Antibody recognition of a DUF4911 domain-containing protein

The target is a DUF4911 domain-containing protein from Candidatus Binataceae, with the sequence: MDMKSNDRHDDPAASASAGPAIKSVLFWIEPRKMTLFKAIIESYDNLATLRTEDPIHHRLRLYYGIESEADVMDLLDRIAAEFLLRRLE

The starting antibody Fv, numbered sequentially along each chain, is: VH: QVQLVQSGSEVKKPGASVKVSCKASGYNITRKGISWVRQAPGQGLEWMGWISFADGETKYGNNLQGRVTVTTDTSTATAYMEVRSLTSDDTAVYYCARSNSRFSPRHIDVWGQGTLVTVSS VL: DVVMTQSPLSLPVTLGQPASISCRSSQSLLRLISSTSLNWFQQRPGQSPRRLIYKASNRDSGVPDRFSGSGSGTTFTLKISRVEAEDVGIYYCMQGVNGSVTFGQGTKVEIK

This is the structural model for those sequences.
Amino acid sequence: MDMKSNDRHDDPAASASAGPAIKSVLFWIEPRKMTLFKAIIESYDNLATLRTEDPIHHRLRLYYGIESEADVMDLLDRIAAEFLLRRLE
Amino acid sequence: QVQLVQSGSEVKKPGASVKVSCKASGYNITRKGISWVRQAPGQGLEWMGWISFADGETKYGNNLQGRVTVTTDTSTATAYMEVRSLTSDDTAVYYCARSNSRFSPRHIDVWGQGTLVTVSS
Amino acid sequence: DVVMTQSPLSLPVTLGQPASISCRSSQSLLRLISSTSLNWFQQRPGQSPRRLIYKASNRDSGVPDRFSGSGSGTTFTLKISRVEAEDVGIYYCMQGVNGSVTFGQGTKVEIK
């Protein structure tokens, strides 16, 4: 009966005294665009870390420090139409 | 402590050019951008342009008809803004402002102290 | 061009009373991935602008909690719950969609 009780438990922003926040964004990508997308993300030093969240459903998660959030969101907005990105969370 | 320190006030004649500097400190400028915004006496804020330190990309406001050039010198952590062919309508305080993204001008967060440029005949 | 329209342009207020400033954009400020990019700035007399609110509703560091922002799409509001003397100045909204920046005309807040 507590499926909502833990939604804030692992939130780095909710624990400000514990250290800097690490955030993530989950999205779907057109499978044929994945290799080029990964190459673009990796071309930027210290921007973000890309992980496959669900390879069967082509879901990727991009992890970034709070200080990089503007960069990450601007880059994703810039390329979203070309790469058919759909934010899922 | 993020700081943007601008060059001092200038008095120019019509037809001249002015180049204002903006020295950044307290952060890694190579991953950010600088916008330039001016404010004529008694008037509102007018965005002039932006430059990314990451790749030198620039964007400009529509209202200055190509008379504005923004540049950077990474080795001195300094951004520059030049306005050519000055008229008395260019009399204003010119601000630099940090864009907290290397990809877009839309994240203006920290402002310099302003540089008054007076254009008088 | 995205036009930002503020109202009112002049806002005399009584100390301790609330103030509300409206900003309307000529186009939606929604983005495909990121949240709304609408900022509010305060310019006290004789000073440079200072960011108060980013992403429509987030207070910047060191901004008192009497300031709040709200809205989405094309209509946005800055509220001051109880105006203090140091709140005198001009307030600007700003957008940055489509790779350019435009400001509202400004709203002058003064104590009556």

All structures and binding outcomes here are computed predictions, not measurements.

The first variant, with R to K at heavy-chain position 102 and I to L at light-chain position 33, is modelled as a weaker binder than the starting design, which remains the baseline. In CDR-H3, lysine keeps the positive charge but loses arginine's salt bridge to target D71. In CDR-L1, leucine still rests against target L76, A80, L85 and R87, but no longer against D77. Either substitution could be responsible.

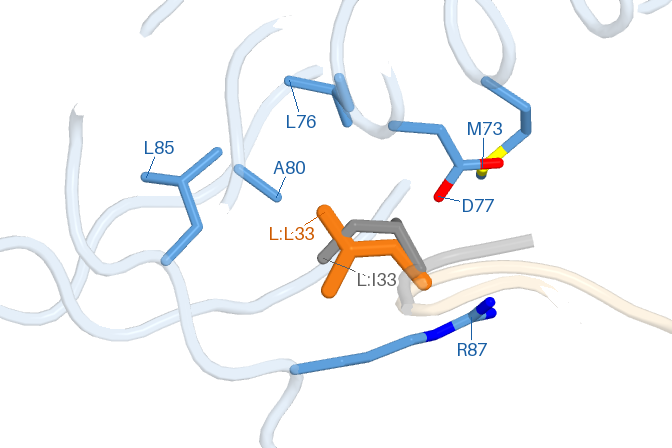
Light-chain I33L beside target L76, D77, A80, L85 and R87, with the old side chain gray, the new one orange and the target blue. Dashes in these pictures mark polar contacts in a single prediction; some don't hold up in repeat predictions, and the text doesn't count them.

A variant carrying F to H at heavy-chain position 103, R to H at light-chain position 31 and I to L at light-chain position 33 falls far below the baseline in predicted binding. Originally, F103 lies against target Y44, D71, D74 and L75, and R31 pairs with target D77. Histidine is more polar than phenylalanine and, unlike arginine, mostly neutral. No reliable complex emerges, so the new contacts are unknown.

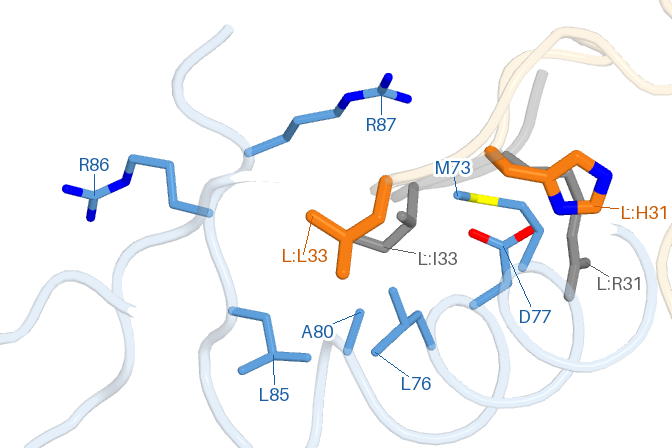
Light-chain I33L and R31H near target L76, D77, A80 and R87.

With S to R at heavy-chain position 104 and R to I at heavy-chain position 106, predicted affinity is compromised. R104 lies against target D74 as serine did, without forming a salt bridge, while I106 gives up the old salt bridge and only grazes D74. Nearby S101 loses contact with target A70. The effects of the two substitutions cannot be separated.

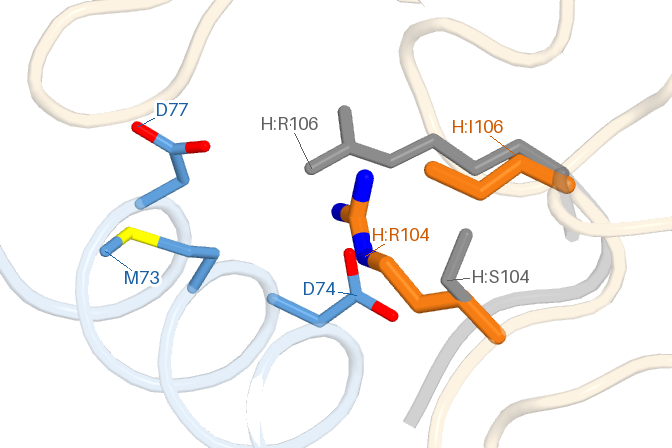
Heavy-chain S104R and R106I beside target M73, D74 and D77.

When R to F at heavy-chain position 102 is introduced alone, predicted binding declines sharply. The arginine meets target D71 through both its backbone and its charge. The variant has no dependable modelled arrangement, but a rigid, nonpolar ring is plausibly a poor neighbour for this carboxylate.

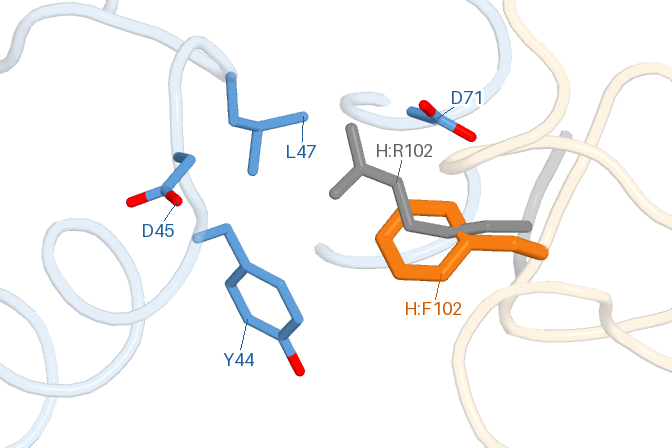
Heavy-chain R102F, laid onto the earlier design's pose, near target Y44, D45, L47 and D71.

Against the baseline, the variant with N to D at heavy-chain position 100 and S to T at light-chain position 34 loses on predicted affinity. D100 settles against target A70, which asparagine only brushed, bringing negative charge toward an acidic helix. T34 still touches target M73 but lacks serine's hydrogen bonds to D77. Heavy-chain H107 also loses its hydrogen bond to target D74, so several causes are possible.

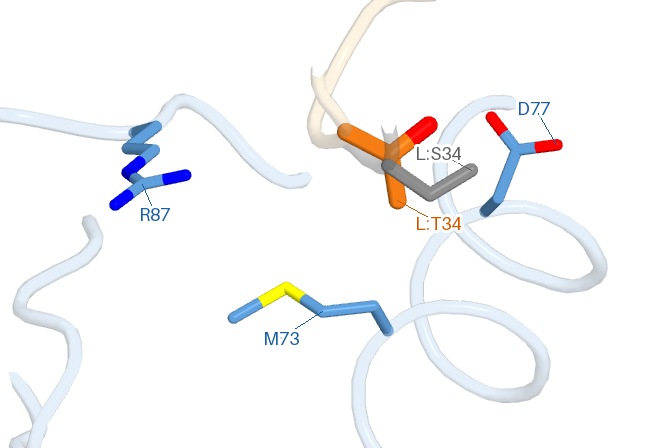
Light-chain S34T beside target M73, D77 and R87.

A variant with R to G at position 102, F to I at position 103 and S to N at position 104, all heavy-chain, is expected to bind less tightly than the baseline. Glycine retains only the backbone hydrogen bond to target D71. Isoleucine preserves most of phenylalanine's contacts but misses target Y44, and asparagine touches D74 as serine did. Reduced side-chain coverage of the target may explain the loss.

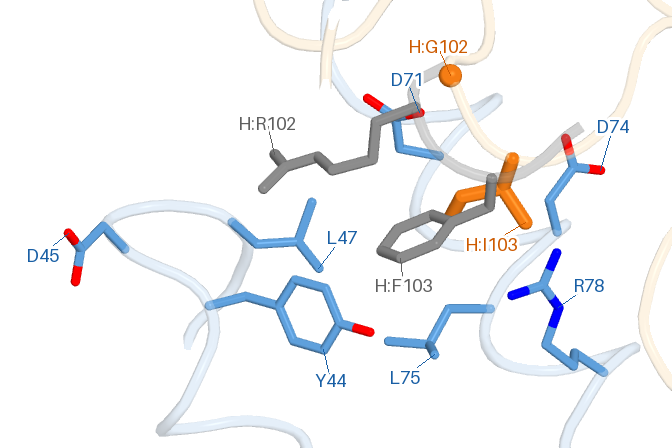
Heavy-chain F103I and R102G near target Y44, D71, D74, L75 and R78.

The variant with R to H at heavy-chain position 102 and F to T at heavy-chain position 103 is modelled as a weaker binder. Histidine touches target D71 without the salt bridge or backbone hydrogen bond. Threonine hydrogen-bonds to target R78 but is too small to reproduce the ring's packing. The antibody shifts, and heavy-chain E57 loses its salt bridge to R78. The starting design is still the baseline.

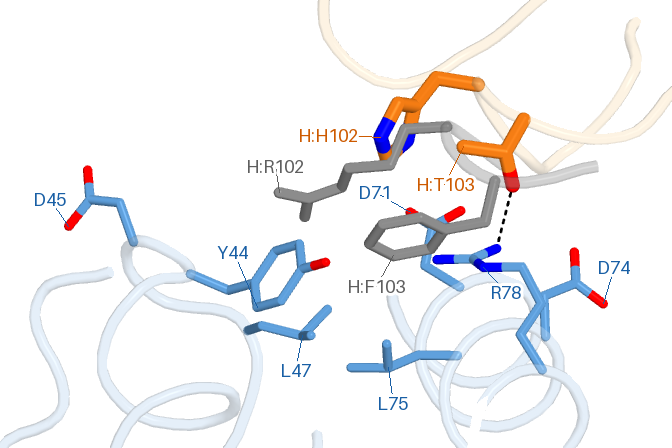
Heavy-chain F103T and R102H near target Y44, D71, L75 and R78.

Carrying R to K at heavy-chain position 102 and L to I at light-chain position 32, the antibody underperforms the baseline in predicted binding. Lysine keeps only the backbone hydrogen bond to target D71. I32 still touches target A80 but loses leucine's backbone hydrogen bond to D77. Both lysine variants lack these same salt-bridge and position 32 backbone contacts, although neither tests lysine alone.

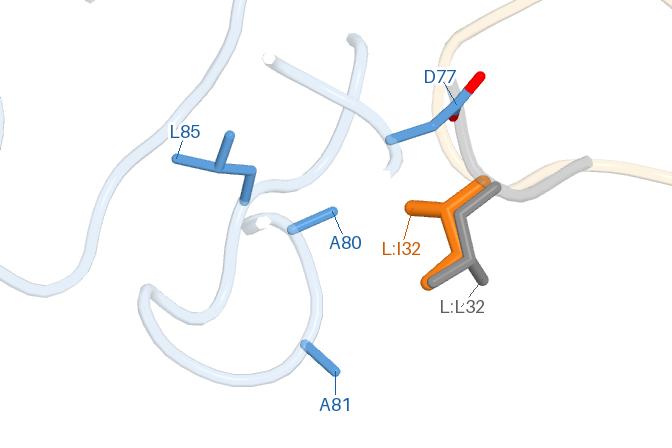
Light-chain L32I beside target D77, A80, A81 and L85.

With H to R at heavy-chain position 107, L to E at light-chain position 32 and I to F at light-chain position 33, predicted affinity is improved. R107 turns a hydrogen bond with target D74 into a salt bridge. E32 leaves target A80 to lie against R86 and R87, hydrogen-bonding to the backbone of R87. F33 extends isoleucine's reach to target V25, F27 and M73, a nonpolar patch suited to an aromatic ring. The pose shifts, and heavy-chain R102 loses its salt bridge to target D71, so that pairing appears dispensable here. All three substitutions enter the baseline, with the credit undivided.

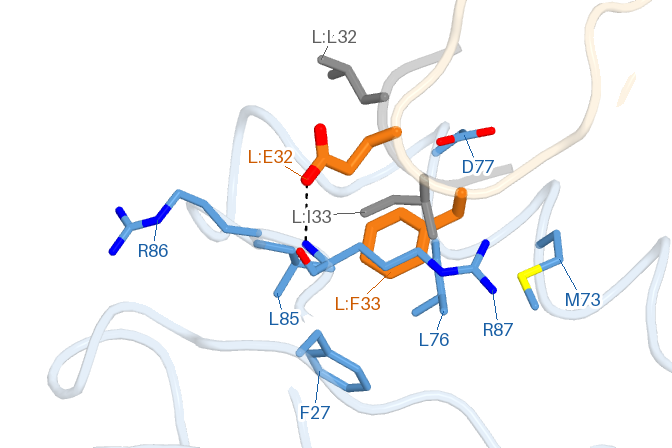
Light-chain I33F and L32E among target F27, M73, L76, D77, R86 and R87.

When R to K at light-chain position 31 is introduced, predicted binding holds steady. In this pose the arginine simply rests against target D77, and lysine does likewise. Heavy-chain R106 gains a salt bridge to D77 without evident benefit, and the baseline is unchanged.

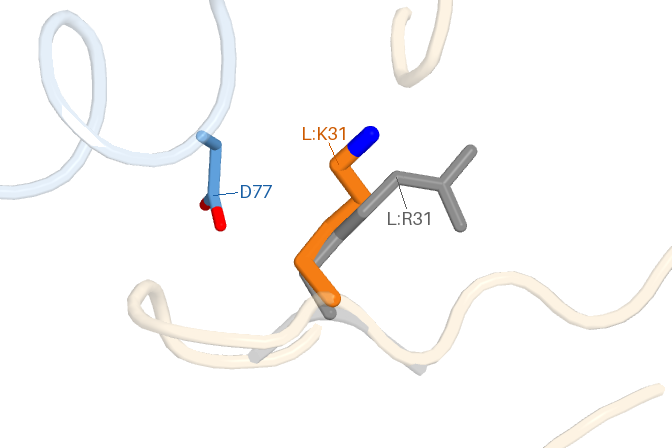
Light-chain R31K beside target D77, with the old binder laid onto the new pose.

Against the baseline, the variant with R to H at heavy-chain position 107 and F to I at light-chain position 33 loses on predicted affinity. The salt bridge to target D74 reverts to a hydrogen bond, and isoleucine packs against only target L76 and R87 as the pose shifts. Since light-chain E32 is still present, R107, F33 or both appear to matter.

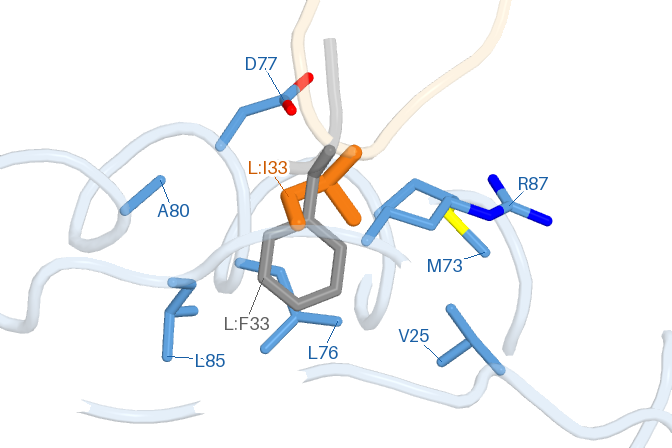
Light-chain F33I near target V25, M73, L76, L85 and R87.

The variant with S to P at heavy-chain position 101 is expected to bind about as well as the baseline. Proline exchanges serine's hydrogen bond to target D74 for packing against A70, D71 and D74. In the shifted pose, heavy-chain R102 regains its salt bridge while E57 loses its own. These changes may offset one another, and serine stays.

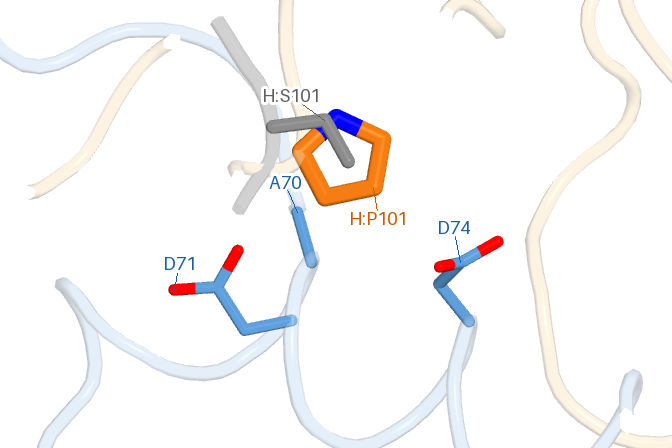
Heavy-chain S101P beside target A70, D71 and D74, with the old binder laid onto the new pose.

The variant with R to H at light-chain position 31 and S to N at light-chain position 34 is modelled as no different in binding. Histidine touches target D77 as arginine did, suggesting that a full positive charge is unnecessary there. Asparagine keeps serine's hydrogen bonds to D77 and adds others to target D74 and the M73 backbone. Neither substitution is retained.

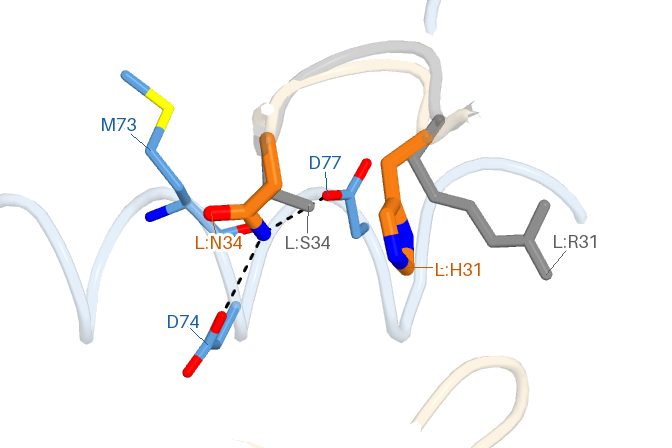
Light-chain S34N and R31H near target M73, D74 and D77, with the old binder laid onto the new pose.

Carrying R to N at heavy-chain position 31 and S to G at light-chain position 35, the antibody outperforms the baseline in predicted binding. In CDR-H1, arginine's hydrogen bonds to the backbone of target D45 and N46 give way to a glancing contact with D71. Position 35 has no lasting target contact before or after. These local contacts do not explain the gain, which may come from a shift that brings heavy-chain F103 and S104 against target D74. Both substitutions join the baseline.

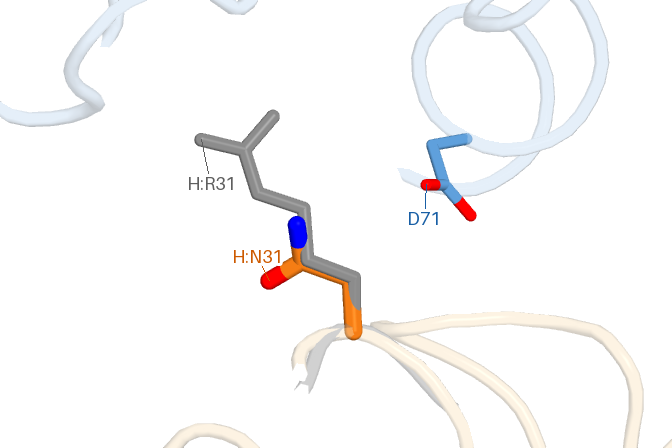
Heavy-chain R31N near target D71, with the old binder laid onto the new pose.

With R to S at heavy-chain position 106, predicted affinity is improved. Arginine's salt bridges to target D74 and D77 disappear, and serine makes no lasting contact. The pose adjusts, and light-chain S34 gains a hydrogen bond to D74. Exposed salt bridges often repay little of their desolvation cost, and a small polar residue may let the neighbouring loops seat better. The lost bridges alone are therefore an unlikely explanation for the earlier decline with isoleucine here. S106 enters the baseline.

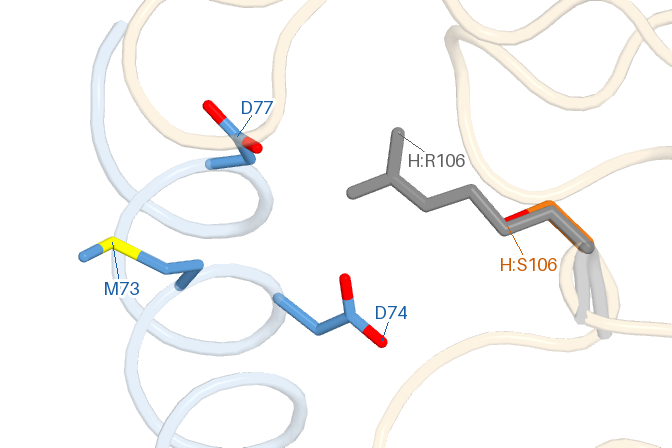
Heavy-chain R106S beside target M73, D74 and D77.

When S to Y at light-chain position 34 is introduced, predicted binding holds steady. Tyrosine loses serine's side-chain hydrogen bonds to target D74 and D77 but keeps the backbone bond to D77. The side-chain bonds thus seem dispensable, and the baseline stands.

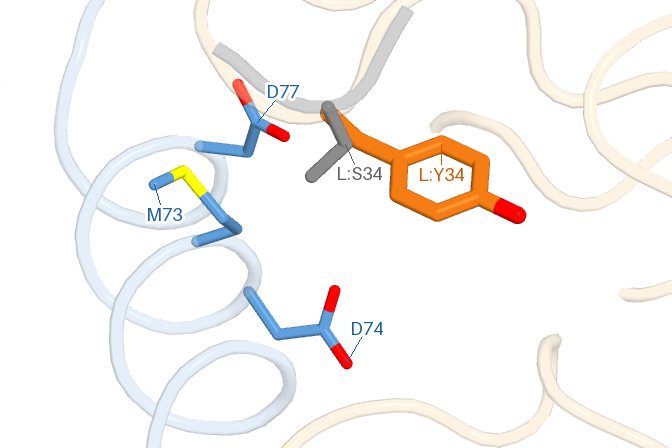
Light-chain S34Y beside target M73, D74 and D77.

The best design combines heavy-chain N31, S106 and R107 with light-chain E32, F33 and G35. It is predicted to bind far better than the starting design, through a confidently modelled interface, and its sequence is: VH: QVQLVQSGSEVKKPGASVKVSCKASGYNITNKGISWVRQAPGQGLEWMGWISFADGETKYGNNLQGRVTVTTDTSTATAYMEVRSLTSDDTAVYYCARSNSRFSPSRIDVWGQGTLVTVSS VL: DVVMTQSPLSLPVTLGQPASISCRSSQSLLREFSGTSLNWFQQRPGQSPRRLIYKASNRDSGVPDRFSGSGSGTTFTLKISRVEAEDVGIYYCMQGVNGSVTFGQGTKVEIK

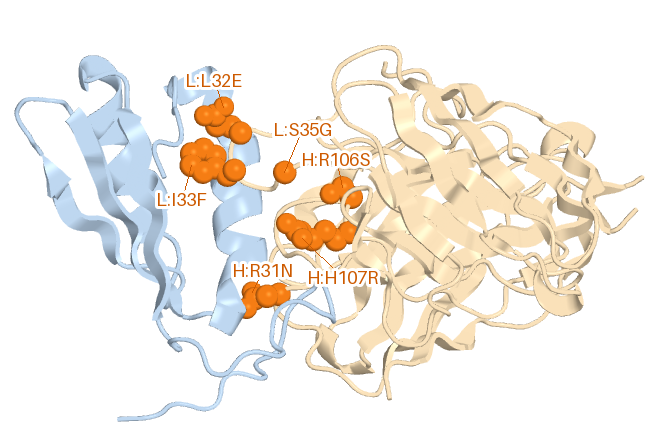
The final complex, with the target pale blue, the binder pale orange and side chains that differ from the start as orange spheres.

The predictions favor a phenylalanine on each side of the target's acidic helix. Heavy-chain F103 covers target Y44, L47 and L75, while light-chain F33 reaches V25, F27, M73, L76 and L85. Around them, the favored arrangement has heavy-chain R102 beside target Y44 and D71, heavy-chain R107 paired with D74, light-chain E32 against R86 and R87, and the CDR-L1 backbone hydrogen-bonded to D77. Most of these preferences rest on combined substitutions.

Heavy-chain position 101 and light-chain positions 31 and 34 tolerate some variety. The predictions argue against replacing heavy-chain R102, especially with phenylalanine, and against shrinking either aromatic anchor. They also discourage adding positive charge merely because the helix is acidic: at heavy-chain position 106, a small serine is favored over an arginine that forms salt bridges.